# Reshaping a nanobody against a LytR/AlgR regulator

A lone tyrosine is the only aromatic residue at this site, a patch of helix, strand and loop on a LytR/AlgR family response regulator transcription factor from Alteromonadales. The binder is a nanobody.

Target: MREVELKTITLKGDNKNDEINAAPHHILFIKSSDNYCEITIQEGASTSRKLLRVSLSGLLKQLPEKTIILRCHRSYAVNLQNIQHYSGNAGGLQLSLHTIDIKIPVSRSYVKVIKDALSLIPKSC

Starting nanobody: QVQLQESGGGLVQAGGSLRLSCAVSGIHDDQESVYWYRQAPGKQRELVAIILGGNIRLYADSAKGRFTISRDNTKNTVYLQMDNLKPEDTAVYYCNAFSEPQKYWGQGTQVTVSS

The two are predicted to dock like this:
């Protein structure tokens, strides 16, 4: 299989020297915790976690538009391209990812936005 | 107080273009989502395009390749550029904004595409 060239970007935290490099379309999800974000990234067959002292909103503003990473909970954002399926109802969803066995919560206020966005993303049958 | 005002509709010949505008005021959410819907007479309202927080743009199949959604944050305005219009695009077009937990609707703007 050919290796696909990946472009990385620099994501910056609140402090001058707080930065990380990541390929945005390899980001699986982001969890905010207190005053930092934990960014889970697919690296071949495994994943890595990188930390950045920044708000979830501040981090999301730095991502390129082609990367469909969307807040789905006060503490989570998820890459919609990696969603395998979801379960739940209008009160909340649980998202399953293709590559890791973790459920990502979608809070009530984000259910409509997440469902609508997923309805427009091309799917492989 | 949140307000949405659509404009830019009108009568256009098939193959022509229109740019719809949705002026959004009173929302202070960093990650607000703005939707364009349309509703033709006797049909259900259908989703046309979405622009999400970080300028993520998604389109229904009927709009892909012909319509472009965009946002100008300095004017708090979302646009729907509609090119190569067809008579079946005739509808009232609505913008809709979602800012947790509320949905907000505009009054709609009529687009009529004649042959």
């Amino acid at each position: 299989m050919r290796e696909v060239e990946l472009k990385t970007i620099t994501l910056k935290g609140d402090n001058k020297n707080d930065e990380i490099n990541a390929a945005p379309h390899h980001i699986l999800f982001i969890k905010s915790s207190d005053n930092y974000c934990e960014i889970t990234i697919q690296e071949g067959a495994s994943t890595s976690r990188k930390l950045l002292r920044v708000s979830l909103s501040g981090l999301l503003k730095q991502l390129p538009e082609k990367t469909i990473i969307l807040r789905c909970h006060r503490s989570y954002a998820v890459n919609l391209q990696n969603i395998q399926h979801y379960s739940g109802n209008a009160g909340g969803l649980q998202l399953s990812l293709h590559t890791i066995d973790i459920k990502i919560p979608v809070s009530r206020s984000y259910v409509k936005v997440i469902k609508d966005a997923l309805s427009l993303i091309p799917k492989s049958c | 107080q949140v307000q949405l005002q659509e404009s830019g509709g009108g009568l256009v010949q098939a193959g022509g273009s229109l740019r719809l505008s949705c002026a959004v005021s009173g929302i202070h959410d960093d990650q607000e989502s703005v939707y364009w819907y349309r509703q033709a007479p006797g049909k259900q309202r259908e989703l046309v395009a979405i622009i999400l927080g970080g300028n993520i743009r998604l389109y229904a199949d009927s709009a892909k390749g012909r319509f472009t959604i965009s946002r100008d944050n300095t004017k708090n305005t979302v646009y729907l550029q509609m090119d190569n219009l067809k008579p079946e695009d005739t509808a009232v077009y609505y913008c809709n904004a979602f800012s947790e937990p509320q949905k907000y609707w505009g009054q709609g703007t009529q687009v009529t595409v004649s042959s």

Every structure and binding effect described here comes from computation, not experiment. Numbering runs sequentially along each chain, without an antibody scheme. Each variant makes its swaps in the nanobody and is compared with the running best, initially the starting design.

## D30H + L58V

Binder D30, in CDR1, forms a salt bridge with target K61, while binder L58, in CDR2, packs on target A117 and L120. What does replacing both do?

Prediction: The pair is strongly disfavored by the calculation, and no reliable pose emerges. Losing either the charge or the hydrophobic reach could be responsible.

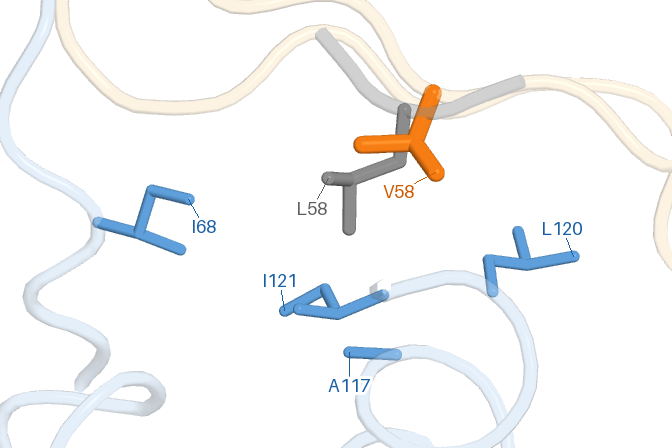
L58V near target I68, A117, L120 and I121, with the old side chain gray, the new one orange and target residues blue. Throughout, dashed lines are the polar contacts of just the one model drawn; a bond that most other predictions lack is treated as absent in the text.

## G54T + F98W

Binder G54, in CDR2, grazes target E65. Binder F98, in CDR3, rests on target S109 and V113. How do larger residues fare?

Prediction: Together they are expected to hurt. The binder's placement becomes uncertain, and neither swap can be singled out.

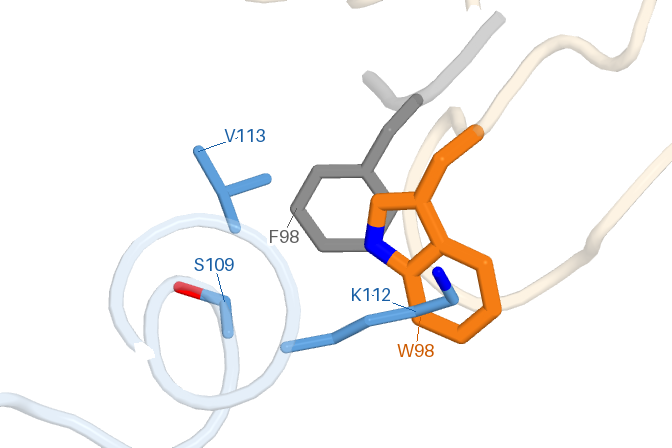
F98W beside target S109, K112 and V113.

## L52F

Binder L52, in CDR2, packs on L70 in a target strand. What happens with an aromatic ring here?

Prediction: The swap is computed to be favorable and enters the running best. F52 keeps target L70 and adds V113 and A117, probably filling nonpolar space between strand and helix.

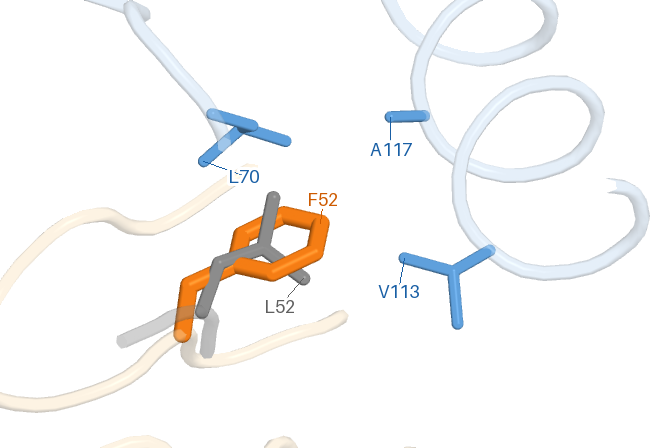
L52F with target L70, V113 and A117.

## I56N

Binder I56, in CDR2, only brushes target E65 and the stretch from T67 to L70. What does a polar amide change?

Prediction: The calculation finds little difference, so the running best stands. N56 hydrogen-bonds to the backbone of target P64, E65 and T67, but binder Y37 loses its hydrogen bond to target K112. Gains and losses may cancel.

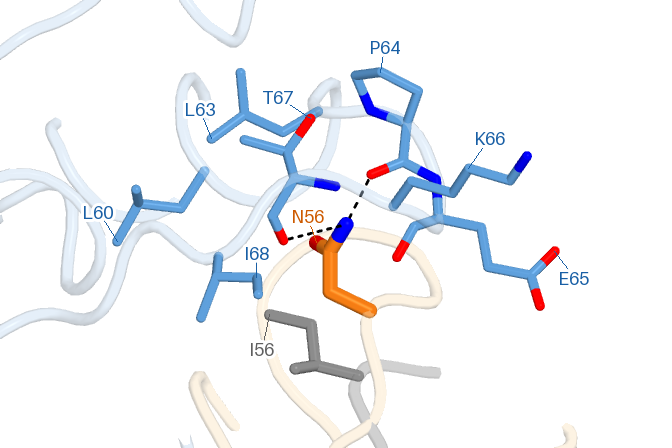
I56N along target L60 and L63 through I68.

## E100T

Binder E100, in CDR3, hydrogen-bonds to target S109 and packs on S109 and Y110. How does threonine compare?

Prediction: Predicted binding is weaker, and E100 stays. T100 retains only the packing on target S109, and binder F98 also loses target Y110. Threonine is probably too short.

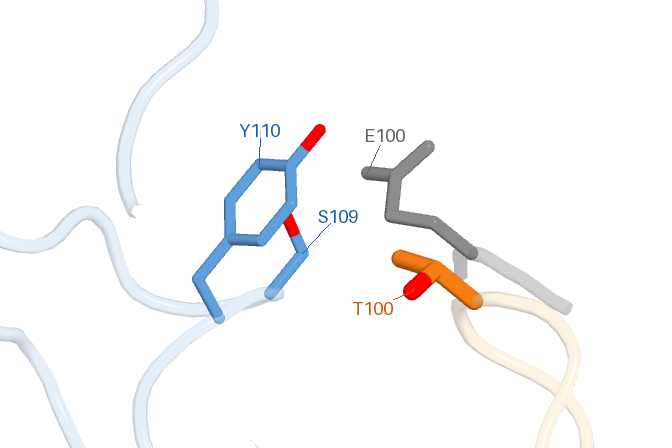
E100T next to target S109 and Y110.

## I50F

Binder I50, in CDR2, lies against target D116 and L120. What follows from phenylalanine here?

Prediction: The swap is predicted to be very harmful, leaving no dependable pose. The ring may be too bulky for a spot already close to the helix.

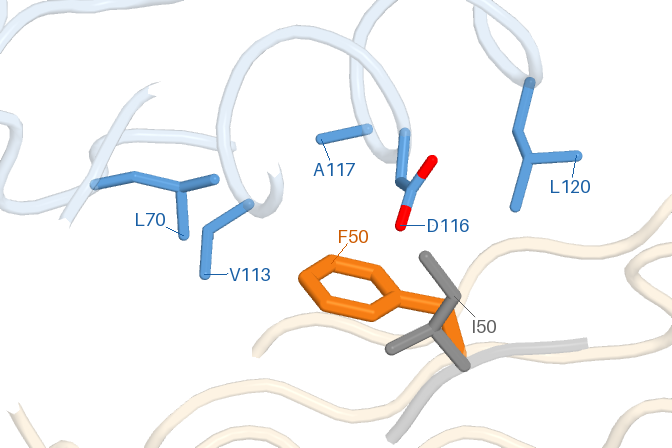
I50F among target L70, V113, D116, A117 and L120.

## F98D

In the running best, binder F98 covers target S109, Y110 and V113. What does a small acid do instead?

Prediction: It is expected to hurt badly, and the complex cannot be modelled with confidence. Aspartate presumably removes nonpolar packing and puts a charge where water is scarce.

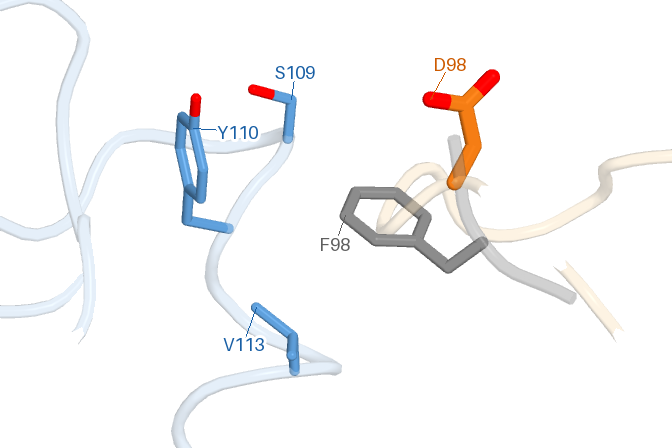
F98D facing target S109, Y110 and V113.

## Y35E

Binder Y35, in CDR1, packs on target D116. What comes of setting glutamate beside that aspartate?

Prediction: Predicted binding is much stronger, and E35 joins the running best. It still packs on target D116 despite the like charge. Binder E32 gains packing and a hydrogen bond with target Y110, and binder K103 bonds to the target S109 backbone, though the D30 salt bridge goes. Perhaps a slimmer residue that still reaches the helix lets neighboring loops settle.

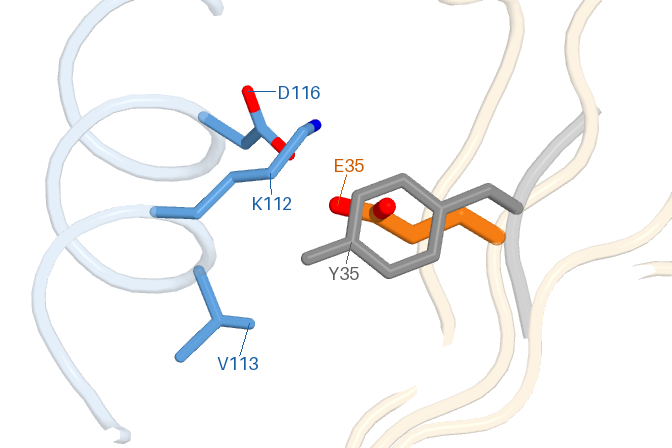
Y35E near target K112, V113 and D116.

## L58V

Binder L58 now touches target I68, A117, L120 and I121. How does valine fare on its own?

Prediction: The calculation disfavors it, so leucine remains. V58 reaches only target L120, suggesting that this hydrophobic cluster needs the longer side chain.

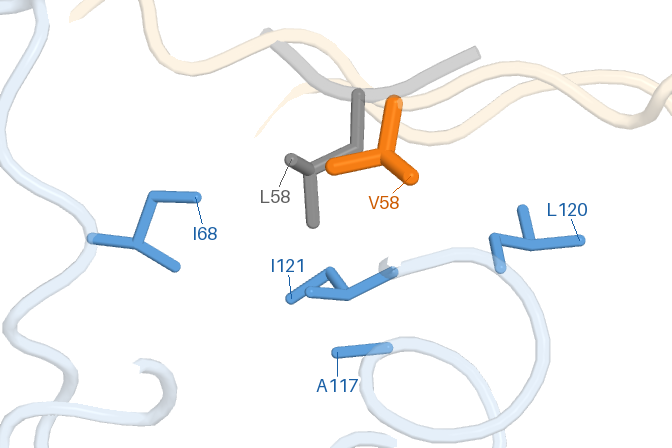
L58V with target I68, A117, L120 and I121.

## F98Y + E100P

Binder F98 and E100 both pack on target S109 and Y110; F98 also meets V113, and E100 hydrogen-bonds to S109. What do tyrosine and proline bring?

Prediction: The combination is computed to be highly unfavorable. Y98 bonds to the target S109 backbone, but neither new residue packs on Y110. Binder E32 and Y37 also lose hydrogen bonds. Either swap could have disturbed this region.

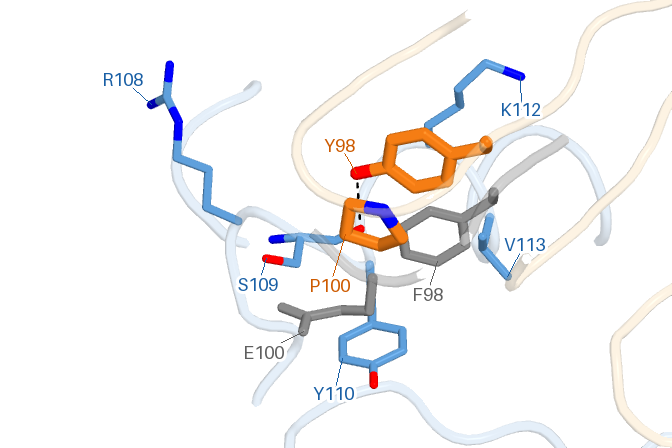
F98Y + E100P beside target R108, S109, Y110, K112 and V113.

## F98Y

This variant only adds a hydroxyl to the binder ring lying on target S109, Y110 and V113. What is its effect?

Prediction: Predicted binding is far weaker. Y98 keeps just target S109, and binder E32 loses target Y110. Accommodating the hydroxyl may displace the ring. This swap alone could account for the preceding result.

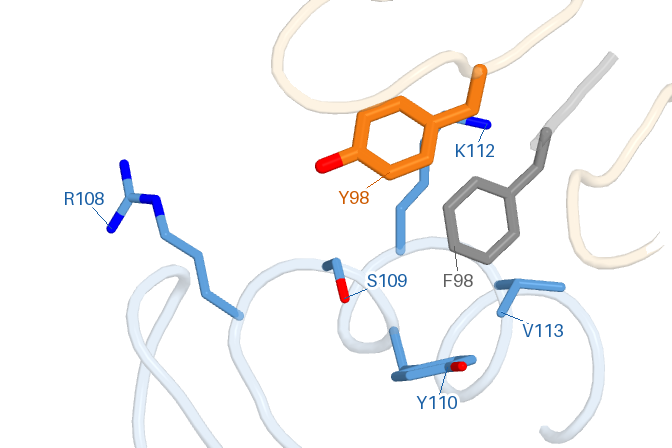
F98Y against target R108, S109, Y110, K112 and V113.

## E35P

Binder E35 packs on the similarly charged target D116. What happens with proline?

Prediction: The swap is predicted to be harmless but no improvement, so E35 stays. The pose shifts and P35 packs on target V113, while binder E32 trades target Y110 for a salt bridge with R71. A negative charge at position 35 therefore seems dispensable.

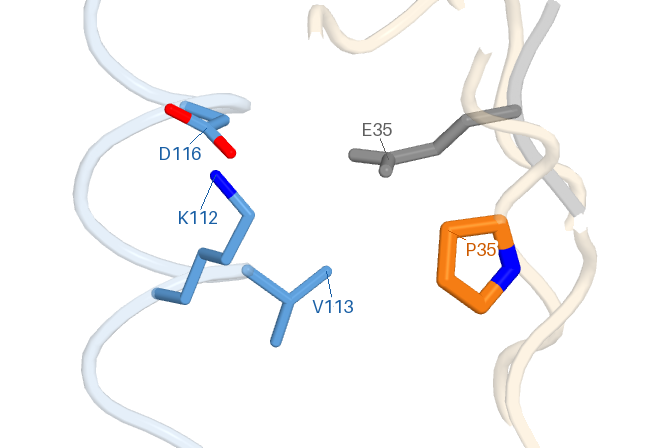
E35P by target K112, V113 and D116.

## G53E + F98Y

Binder G53, in CDR2, makes no consistent target contact, while binder F98 covers target S109, Y110 and V113. How do these swaps combine?

Prediction: The calculation strongly disfavors them. E53 merely skims target R71 and Y110, and both Y98 and binder E32 lose target Y110. Since F98Y alone is similarly costly, this says little about G53E.

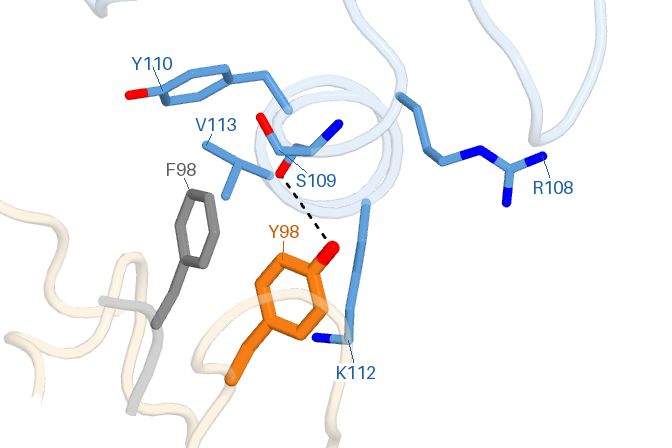
F98Y, from this pair, near target R108, S109, Y110, K112 and V113.

## F52R

Binder F52 packs on target L70, V113 and A117. What does a long, positive side chain do there?

Prediction: Arginine is expected to hurt, so F52 remains. R52 keeps target L70 and bonds to the R71 backbone, but gives up V113 and A117. The lost nonpolar cover probably outweighs that bond and the restored salt bridge from binder D30 to target K61.

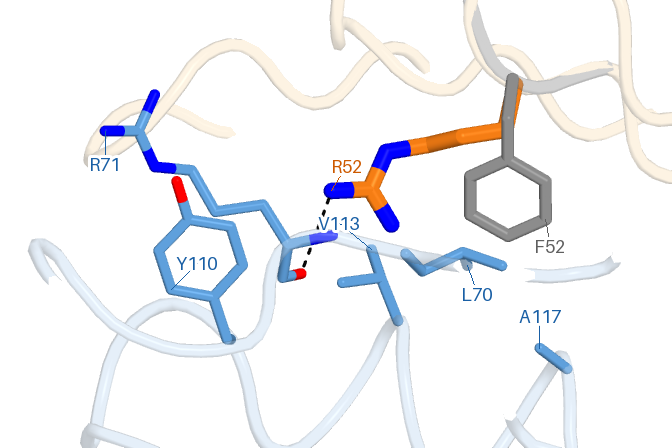
F52R amid target L70, R71, Y110, V113 and A117.

## E35D

Binder E35 rests on target D116. What changes when the acid is one carbon shorter?

Prediction: The swap is computed to be very unfavorable. D35 stays near the like charge of target D116 but no longer packs on it. Both glutamate and proline touch the helix, so aspartate may bring repulsion without compensating contact.

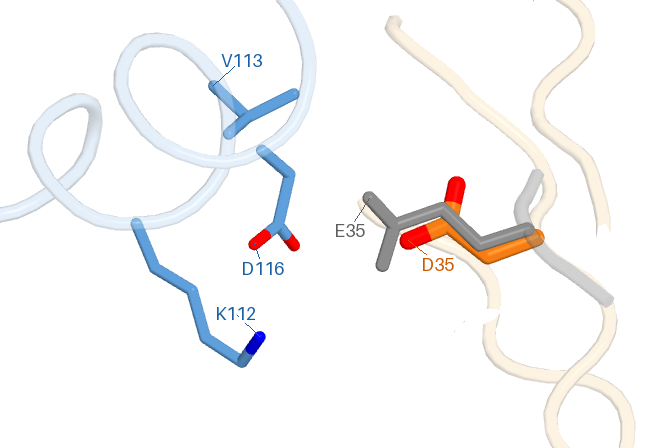
E35D opposite target K112, V113 and D116.

## Y59F

Binder Y59, in CDR2, lightly touches target L120. Does its hydroxyl matter?

Prediction: Predicted binding is essentially unchanged, and the running best keeps Y59. F59 makes the same glancing contact, so the hydroxyl probably contributes little.

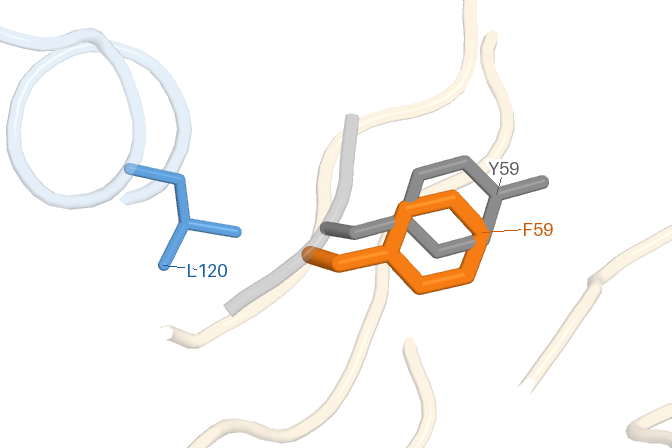
Y59F beside target L120.

## G53E + I56T

Binder G53 has no lasting target contact, and binder I56 now packs on target E65 and I68. How do two polar replacements fare?

Prediction: The pair is predicted to be helpful and becomes the running best. E53 forms a salt bridge with target R71, hydrogen-bonds to S57 and packs on L60. T56 bonds to the target T67 backbone and packs on I68 and L70. Binder D30 regains its bridge to target K61. Both swaps plausibly contribute, but neither is tested alone.

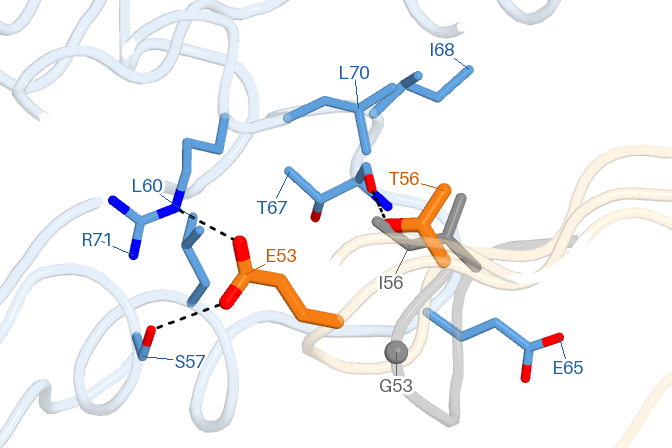
G53E + I56T with target S57, L60, E65, T67, I68, L70 and R71.

## The resulting design

The best design overall carries Y35E + L52F + G53E + I56T. Its modelled interface is confident, and its predicted binding is much stronger than the starting nanobody's.

Final nanobody: QVQLQESGGGLVQAGGSLRLSCAVSGIHDDQESVEWYRQAPGKQRELVAIIFEGNTRLYADSAKGRFTISRDNTKNTVYLQMDNLKPEDTAVYYCNAFSEPQKYWGQGTQVTVSS

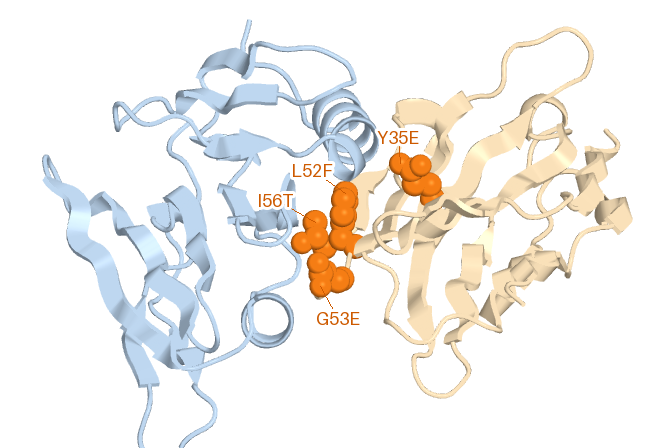
The whole final complex, target pale blue and binder pale orange, with side chains that differ from the start as orange spheres.

## What this target wants

The predictions favor closely fitted hydrophobic side chains along the target helix: binder F98 on target S109, Y110 and V113, binder F52 between target L70 and V113, binder I50 on target D116 and L120, and binder L58 reaching target A117, L120 and I121.

Around them, the models favor polar groups with enough reach. Binder E32 and E100 engage target Y110, and binder Y37 hydrogen-bonds to target K112 and D116. Binder E35 packs on target D116 and, in the final model, forms a salt bridge with K112, although proline does about as well in the variant tested. Binder E53 and T56 are favored as a pair, meeting target R71 and the T67 backbone. Binder D30 and R57 complement target K61 and E65.

The calculations argue against tyrosine or aspartate at binder position 98, phenylalanine at 50, arginine at 52, and shortening to aspartate at 35, valine at 58 or threonine at 100. Even a single hydroxyl or carbon can carry a large predicted cost here.